User: What chemical problem does this site on an Aquimarina glycosyltransferase pose for an 83-residue minibinder?

Target: MKTGIIIPCNNKDKSFDITVFLNFIQKENDFHLCFVNDGSKNKSIDKLENIQSSYPHKTSIINIKKNSAKAAAVRAGAKYLQNRNDIRLVELPL

Starting binder: ESYMLARLSADRAIYAKRDKNGRLYLEFVGPDGDRRFDSLEELAAFLREHYPDYEVIWDEDGLIVALPNGKADFIANPFKENQ

Predicted structure:
């Protein structure tokens, strides 16, 4: 049983560094990172595909319609994680 | 007129479309042909039957189509704006 973490991807956040999440997830087996992508085109999102492909059982990418509200992104991530059999706890972003 | 709701793969996509009378419907475009659906429930049932590797999560708010590899698409229910 894992803790699910919802991570909305923000195309405006220049300090968003996907490698921090990579370093975390490499050594952790009790967490599942759910990235919610709103169709923004930036280099951080391209790196997400590589991380997800390397750790497919510990990471997910949820694509939502461009211009969706952040609340809708969080709701989509929560719905996805709550329906997985290997997730016990879902943590929402602040 | 139509707009894409999700691209599931290079050759599979879901669109929202309106017919000649302006009635909204869903279209699944795939390599074996196109299919029309008048509800998310019908689309979900089709995907579960014909694409058993997809994990399909459907409720009144929307449809999630997830692959075993951890990638998914969320489609907000387009029929709610007319209820």
């Amino acid at each position: 049983m894992k803790t699910g973490i919802i991570i909305p991807c923000n195309n405006k956040d220049k300090s968003f560094d996907i490698t921090v999440f990579l370093n975390f997830i490499q050594k952790e087996n009790d967490f599942h990172l759910c990235f919610v992508n709103d169709g923004s085109k930036n280099k951080s999102i391209d790196k997400l595909e590589n991380i997800q492909s390397s750790y497919p059982h510990k990471t997910s990418i949820i694509n939502i319609k461009k211009n969706s509200a952040k609340a809708a992104a969080v709701r989509a991530g929560a719905k996805y994680l709550q329906n997985r059999n290997d997730i016990r706890l879902v943590e929402l972003p602040l | 007129e139509s707009y894409m709701l999700a691209r599931l793969s290079a050759d599979r996509a879901i669109y929202a479309k309106r017919d000649k009378n302006g009635r909204l419907y869903l279209e699944f475009v795939g390599p074996d042909g196109d299919r029309r659906f008048d509800s998310l429930e019908e689309l979900a049932a089709f995907l579960r039957e014909h694409y058993p590797d997809y994990e399909v999560i459907w409720d009144e708010d929307g449809l999630i189509v997830a692959l075993p590899n951890g990638k998914a698409d969320f489609i907000a229910n387009p029929f709610k704006e007319n209820q």

Advisor: The target offers an exposed strand edge, Ile61 to Asn63, beside a helix bearing Arg75, Ala76, Lys79 and Tyr80. A binder must satisfy backbone hydrogen bonds while accommodating both greasy and charged side chains. All structures and binding outcomes here are computed, not measured.

User: The first design mutates binder tyrosine 3 to glutamate and glycine 70 to phenylalanine. Tyr3 has no steady contact; Gly70 pairs backbones with target Ile61. What is the verdict?

Advisor: Neutral; predicted binding is flat. Phe70 keeps the pairing and meets target Pro56 and Arg84, while Glu3 grazes target Lys65. The starting design remains the baseline.

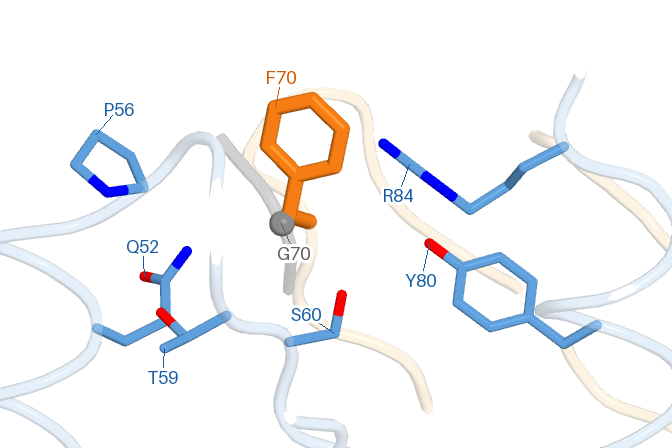
Glycine 70 to phenylalanine near target Pro56 and Arg84, with old side chains gray, new ones orange and target residues blue. Here and below, any dashes link polar atoms that lie close in one sampled model; the discussion ignores those that don't recur across predictions.

User: What does mutating that idle binder tyrosine 3 to phenylalanine do to affinity?

Advisor: Nothing meaningful; predicted affinity holds steady. Phe3 makes no lasting contact either, so the hydroxyl seems dispensable.

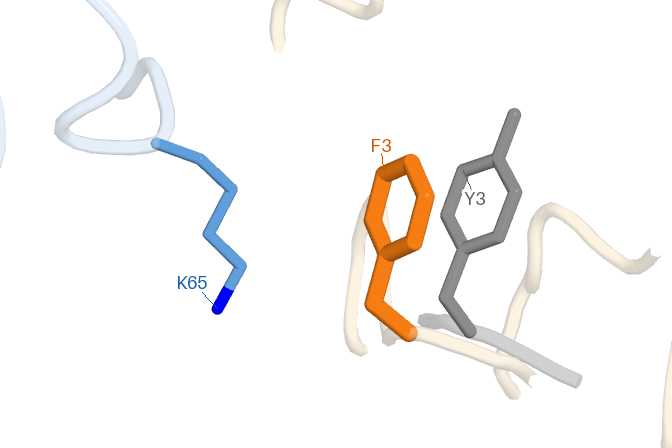
Tyrosine 3 to phenylalanine, with target Lys65.

User: Binder Glu55 only brushes target Asn83. Does glutamate 55 to tyrosine retain less affinity than the baseline?

Advisor: No, it is predicted to retain the same. The ring lies against target Tyr80 and Asn83, but binder Ile57 loses Asn83, perhaps trading one contact for another.

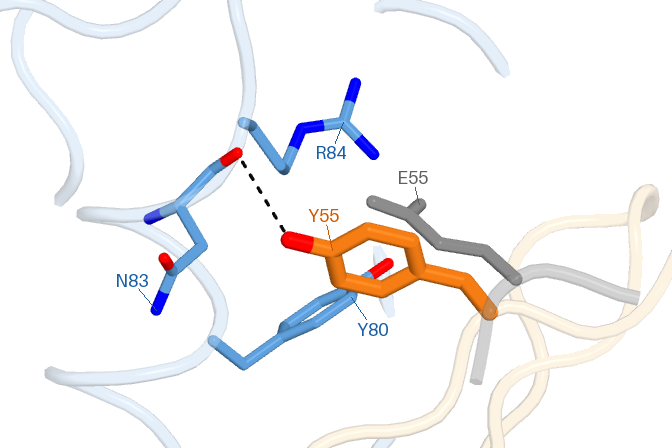
Glutamate 55 to tyrosine, with target Tyr80 and Asn83.

User: Binder Asp59 salt-bridges target Lys79, and Asn69 has a backbone hydrogen bond to target Gln52. What change is expected from aspartate 59 to glutamate plus asparagine 69 to tyrosine?

Advisor: None to speak of. Glu59 loses the bridge and merely skims the helix, while Tyr69 keeps the backbone bond. That bridge may be inessential.

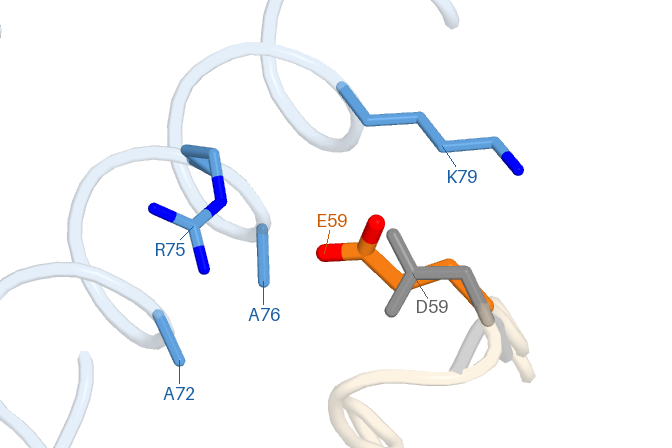
Aspartate 59 to glutamate near target Arg75 and Lys79, with the old binder overlaid on the new pose.

User: Binder Gly70 and Ala72 both pair with the target strand, and Ala72 nestles against target Ile62 and Tyr80. What is the net effect of glycine 70 to arginine with alanine 72 to leucine?

Advisor: A net loss in predicted binding, with no reliable pose. Leucine may crowd the strand, though arginine could share the blame.

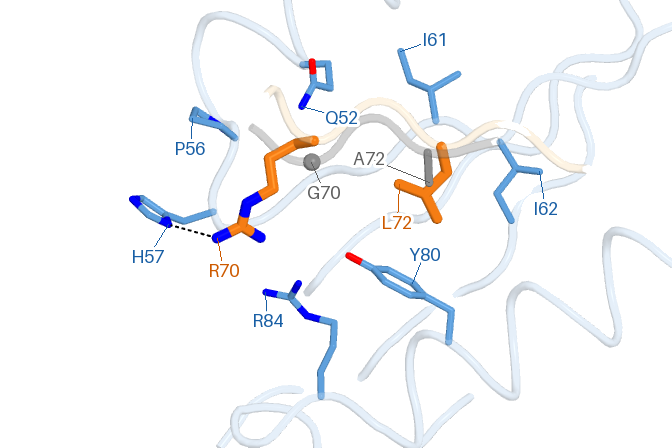
Glycine 70 to arginine and alanine 72 to leucine, with target Ile61, Ile62 and Tyr80.

User: What is the verdict on changing that same binder alanine 72 to phenylalanine alone?

Advisor: Strongly unfavourable; predicted binding falls sharply, again without a trustworthy pose. A ring probably cannot fit where the methyl group meets target Ile62 and Tyr80.

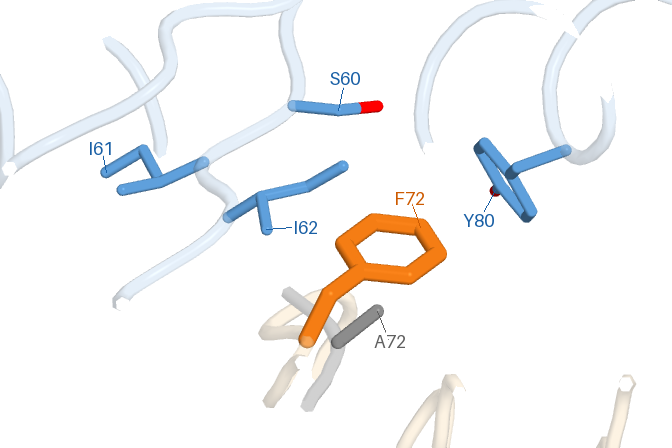
Alanine 72 to phenylalanine, with target Ile62 and Tyr80.

User: Back at the binder residue brushing target Asn83, what does glutamate 55 to threonine do?

Advisor: It raises predicted affinity and becomes the baseline. Thr55 rests on target Tyr80. Tyrosine reached it too without benefit, so threonine's compact, strand-favouring shape may be what helps.

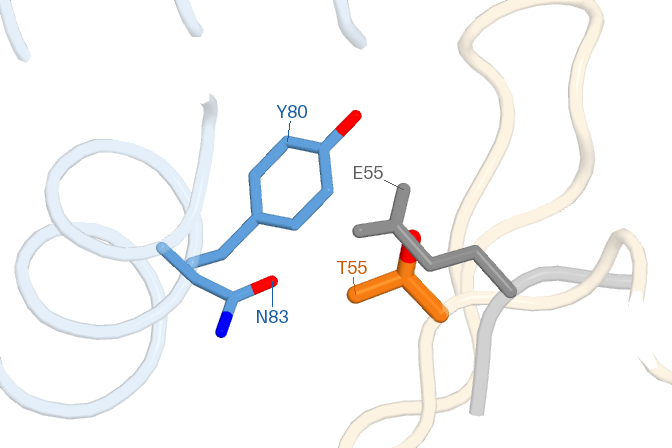
Glutamate 55 to threonine, with target Tyr80 and Asn83.

User: Binder Ala66 touches target Tyr80, and Ala72 touches target Ile62 while pairing with the strand. Does alanine 66 to isoleucine with alanine 72 to isoleucine retain less affinity?

Advisor: Yes, it is predicted to retain less. Both isoleucines reach Tyr80, but binder Thr55 and Ile57 lose it, and position 72 stops pairing with target Ile61. The added bulk probably wedges the surfaces apart.

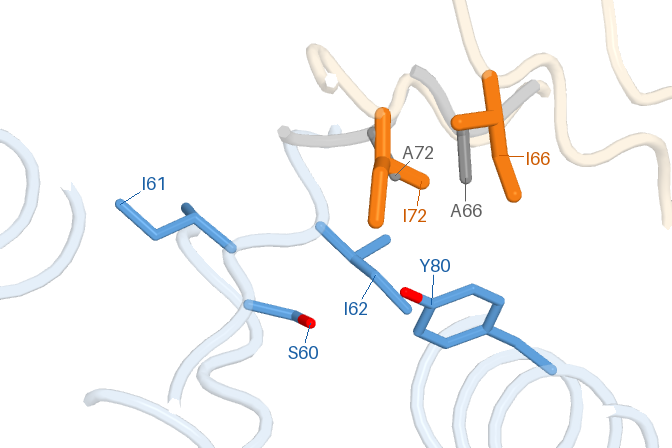
Alanine 66 and alanine 72 to isoleucine, with target Ile62 and Tyr80.

User: Binder Ile57 leans on target Lys79, Tyr80 and Asn83. What change is expected from isoleucine 57 to valine?

Advisor: None of note, so Ile57 stays. Valine gives up only Asn83, suggesting that contact matters little.

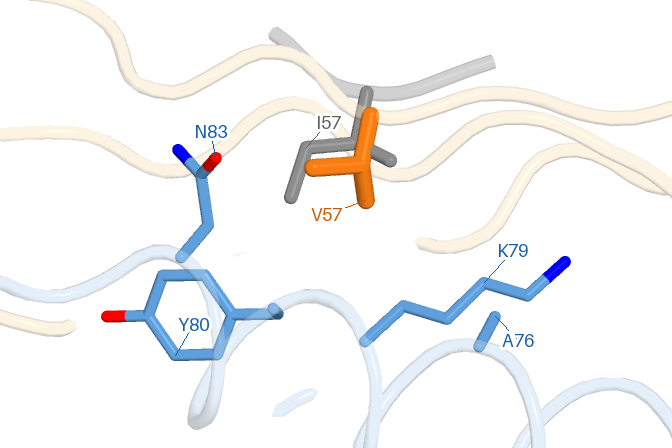
Isoleucine 57 to valine, with target Lys79, Tyr80 and Asn83.

User: Binder Tyr54 has no steady contact; Phe74 pairs with target Asn63 and touches target Ile64, Ala72, Ala73 and Ala76. What is the net effect of tyrosine 54 to isoleucine plus phenylalanine 74 to tyrosine?

Advisor: A net gain in predicted binding, and both enter the baseline. Ile54 stays off the target, and Tyr74 keeps only Asn63 and Ile64. Binder Asp59 gains a bridge to target Arg75, and Lys71 a hydrogen bond to target Gln52, though Thr55 leaves Tyr80. The binder may settle differently, but neither mutation can be credited alone.

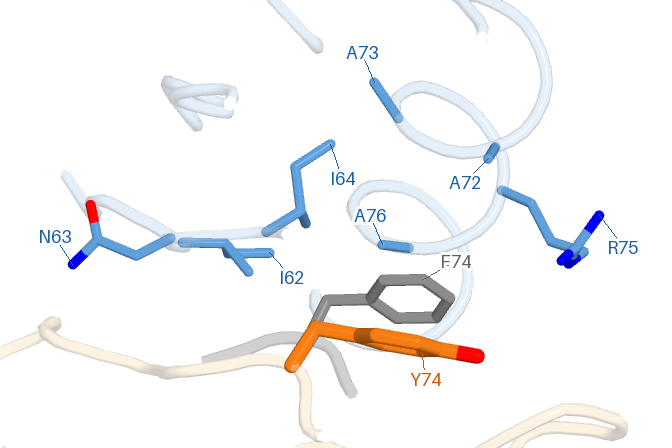
Phenylalanine 74 to tyrosine, with target Asn63, Ile64 and Ala76.

User: Given those contacts, what is the verdict on binder lysine 71 to leucine with tyrosine 74 to asparagine?

Advisor: Unfavourable; predicted binding goes down. Leu71 touches target Gln52 and Ile61 but loses the hydrogen bond, and Asn74 puts a polar amide against target Ile64 and Ala76. Either could be costly.

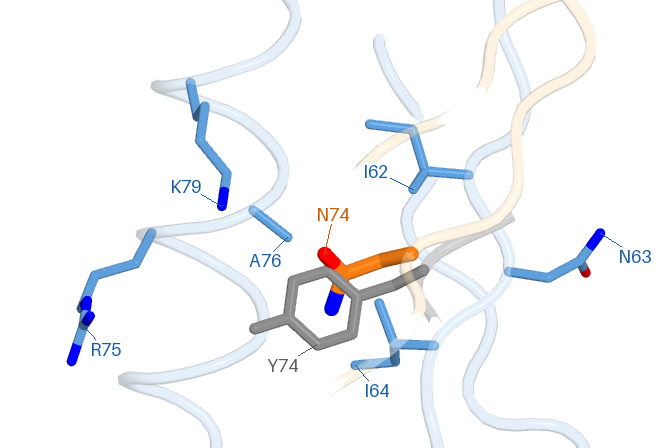
Tyrosine 74 to asparagine, with target Asn63, Ile64 and Ala76.

User: Binder Asp73 grazes target Asn63, and Tyr74 holds target Asn63 and Ile64. What do aspartate 73 to asparagine and tyrosine 74 to leucine do?

Advisor: They raise predicted affinity and join the baseline. Their own contacts are unchanged, while binder Ile57 regains target Lys79 and Asp59 loses it. The contacts leave the gain unexplained.

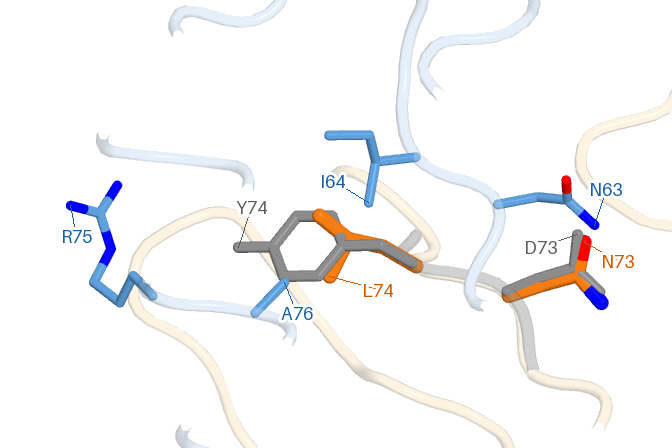
Aspartate 73 to asparagine and tyrosine 74 to leucine, with target Asn63 and Ile64.

User: Binder Leu67 makes no steady contact, and Leu74 sits on target Ile64. Does leucine 67 to glutamate with leucine 74 to tyrosine retain less affinity?

Advisor: Yes, far less, as modelled. Glu67 stays clear of the target and Tyr74 adds target Ala76, but binder Glu60 stops resting on target Arg75 and Lys71 loses Gln52. The ring may shift the binder, or the new charge may unsettle its fold.

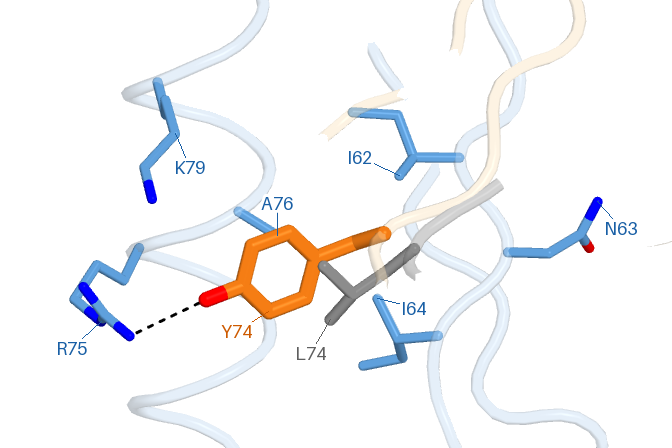
Leucine 74 to tyrosine, with target Ile64, Arg75 and Ala76.

User: Binder Ala76 has no lasting contact. What change is expected from alanine 76 to valine, again with leucine 74 to tyrosine beside target Ile64?

Advisor: A large decrease. Val76 grazes target Ser68 and Ala72, Tyr74 adds target Ala72 and Ala76, and Glu60 again slips off Arg75. Tyrosine is the common suspect, although it is never changed alone and belonged to an earlier improvement.

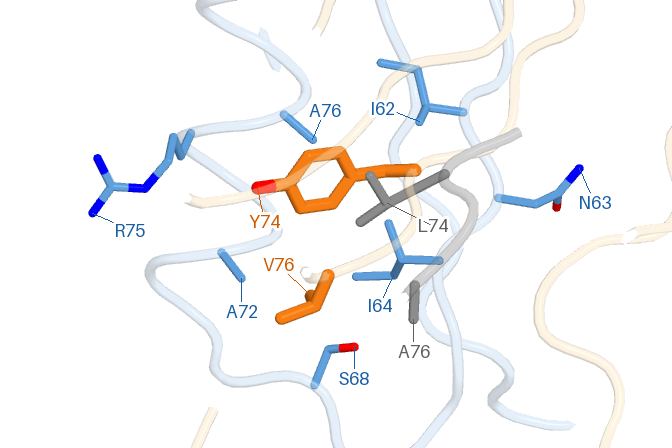
Leucine 74 to tyrosine and alanine 76 to valine, with target Ile64, Ser68 and Ala72.

User: Binder Ile64 rests on target Ala76. What is the net effect of isoleucine 64 to leucine?

Advisor: A net loss in predicted binding. Leu64 moves to target Lys79 and Tyr80, while binder Ile57 loses Tyr80 and Glu60 its packing on Arg75, despite new salt bridges to Lys79. Branching position seems to matter here.

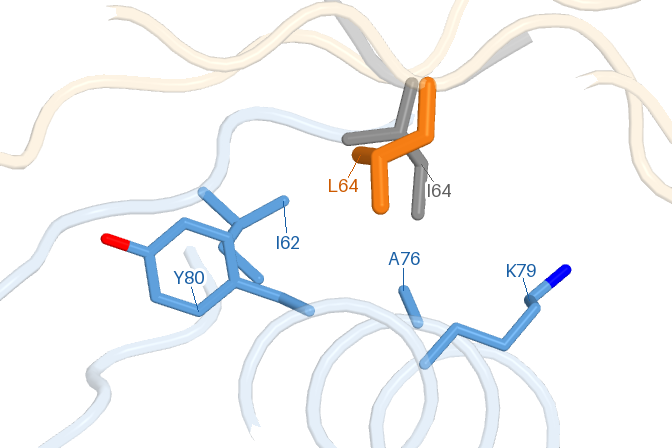
Isoleucine 64 to leucine, with target Ala76, Lys79 and Tyr80.

User: Binder Met4 has no steady contact. What is the verdict on methionine 4 to glutamate?

Advisor: Neutral; predicted binding is flat. Glu4 also stays off the target, which probably explains it.

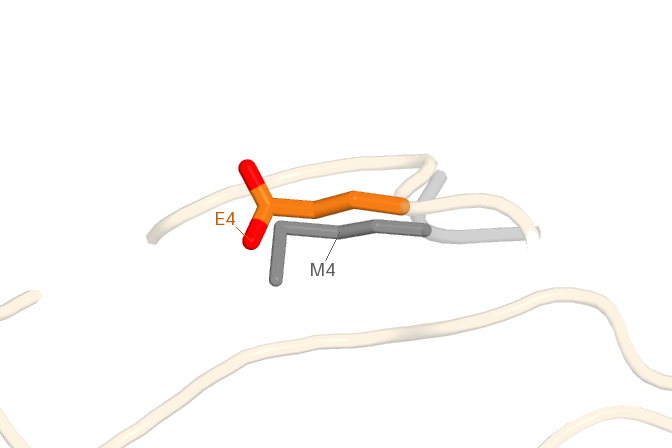
Methionine 4 to glutamate, with no target residue close enough to draw.

User: Which design is best overall?

Advisor: The one carrying Ile54, Thr55, Asn73 and Leu74, predicted to bind far better than the start, with a confidently modelled interface.

Final binder: ESYMLARLSADRAIYAKRDKNGRLYLEFVGPDGDRRFDSLEELAAFLREHYPDITVIWDEDGLIVALPNGKANLIANPFKENQ

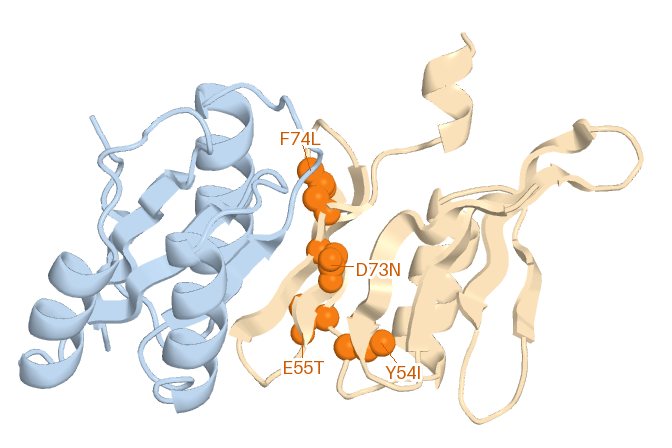
The final complex, with the target pale blue, the binder pale orange and changed side chains as orange spheres.

User: What does this target want from a binder?

Advisor: The predictions favour a strand pairing with target Ile61 and Asn63 through binder positions 70, 72 and 74, with little alanine at 72 and, in the best combination, leucine at 74 against target Ile64.

Along the target helix, they favour binder Ile64 on Ala76, Ala66 on Tyr80, isoleucine or valine at 57, and threonine at 55. At the rim, binder Glu60 and Asp61 bridge target Arg75, while Lys71 hydrogen-bonds to target Gln52 and Ser53.

They argue against bulk at binder position 72, leucine at 64 and, less certainly, asparagine or a return to tyrosine at 74. Extra contacts alone do not ensure better predicted binding.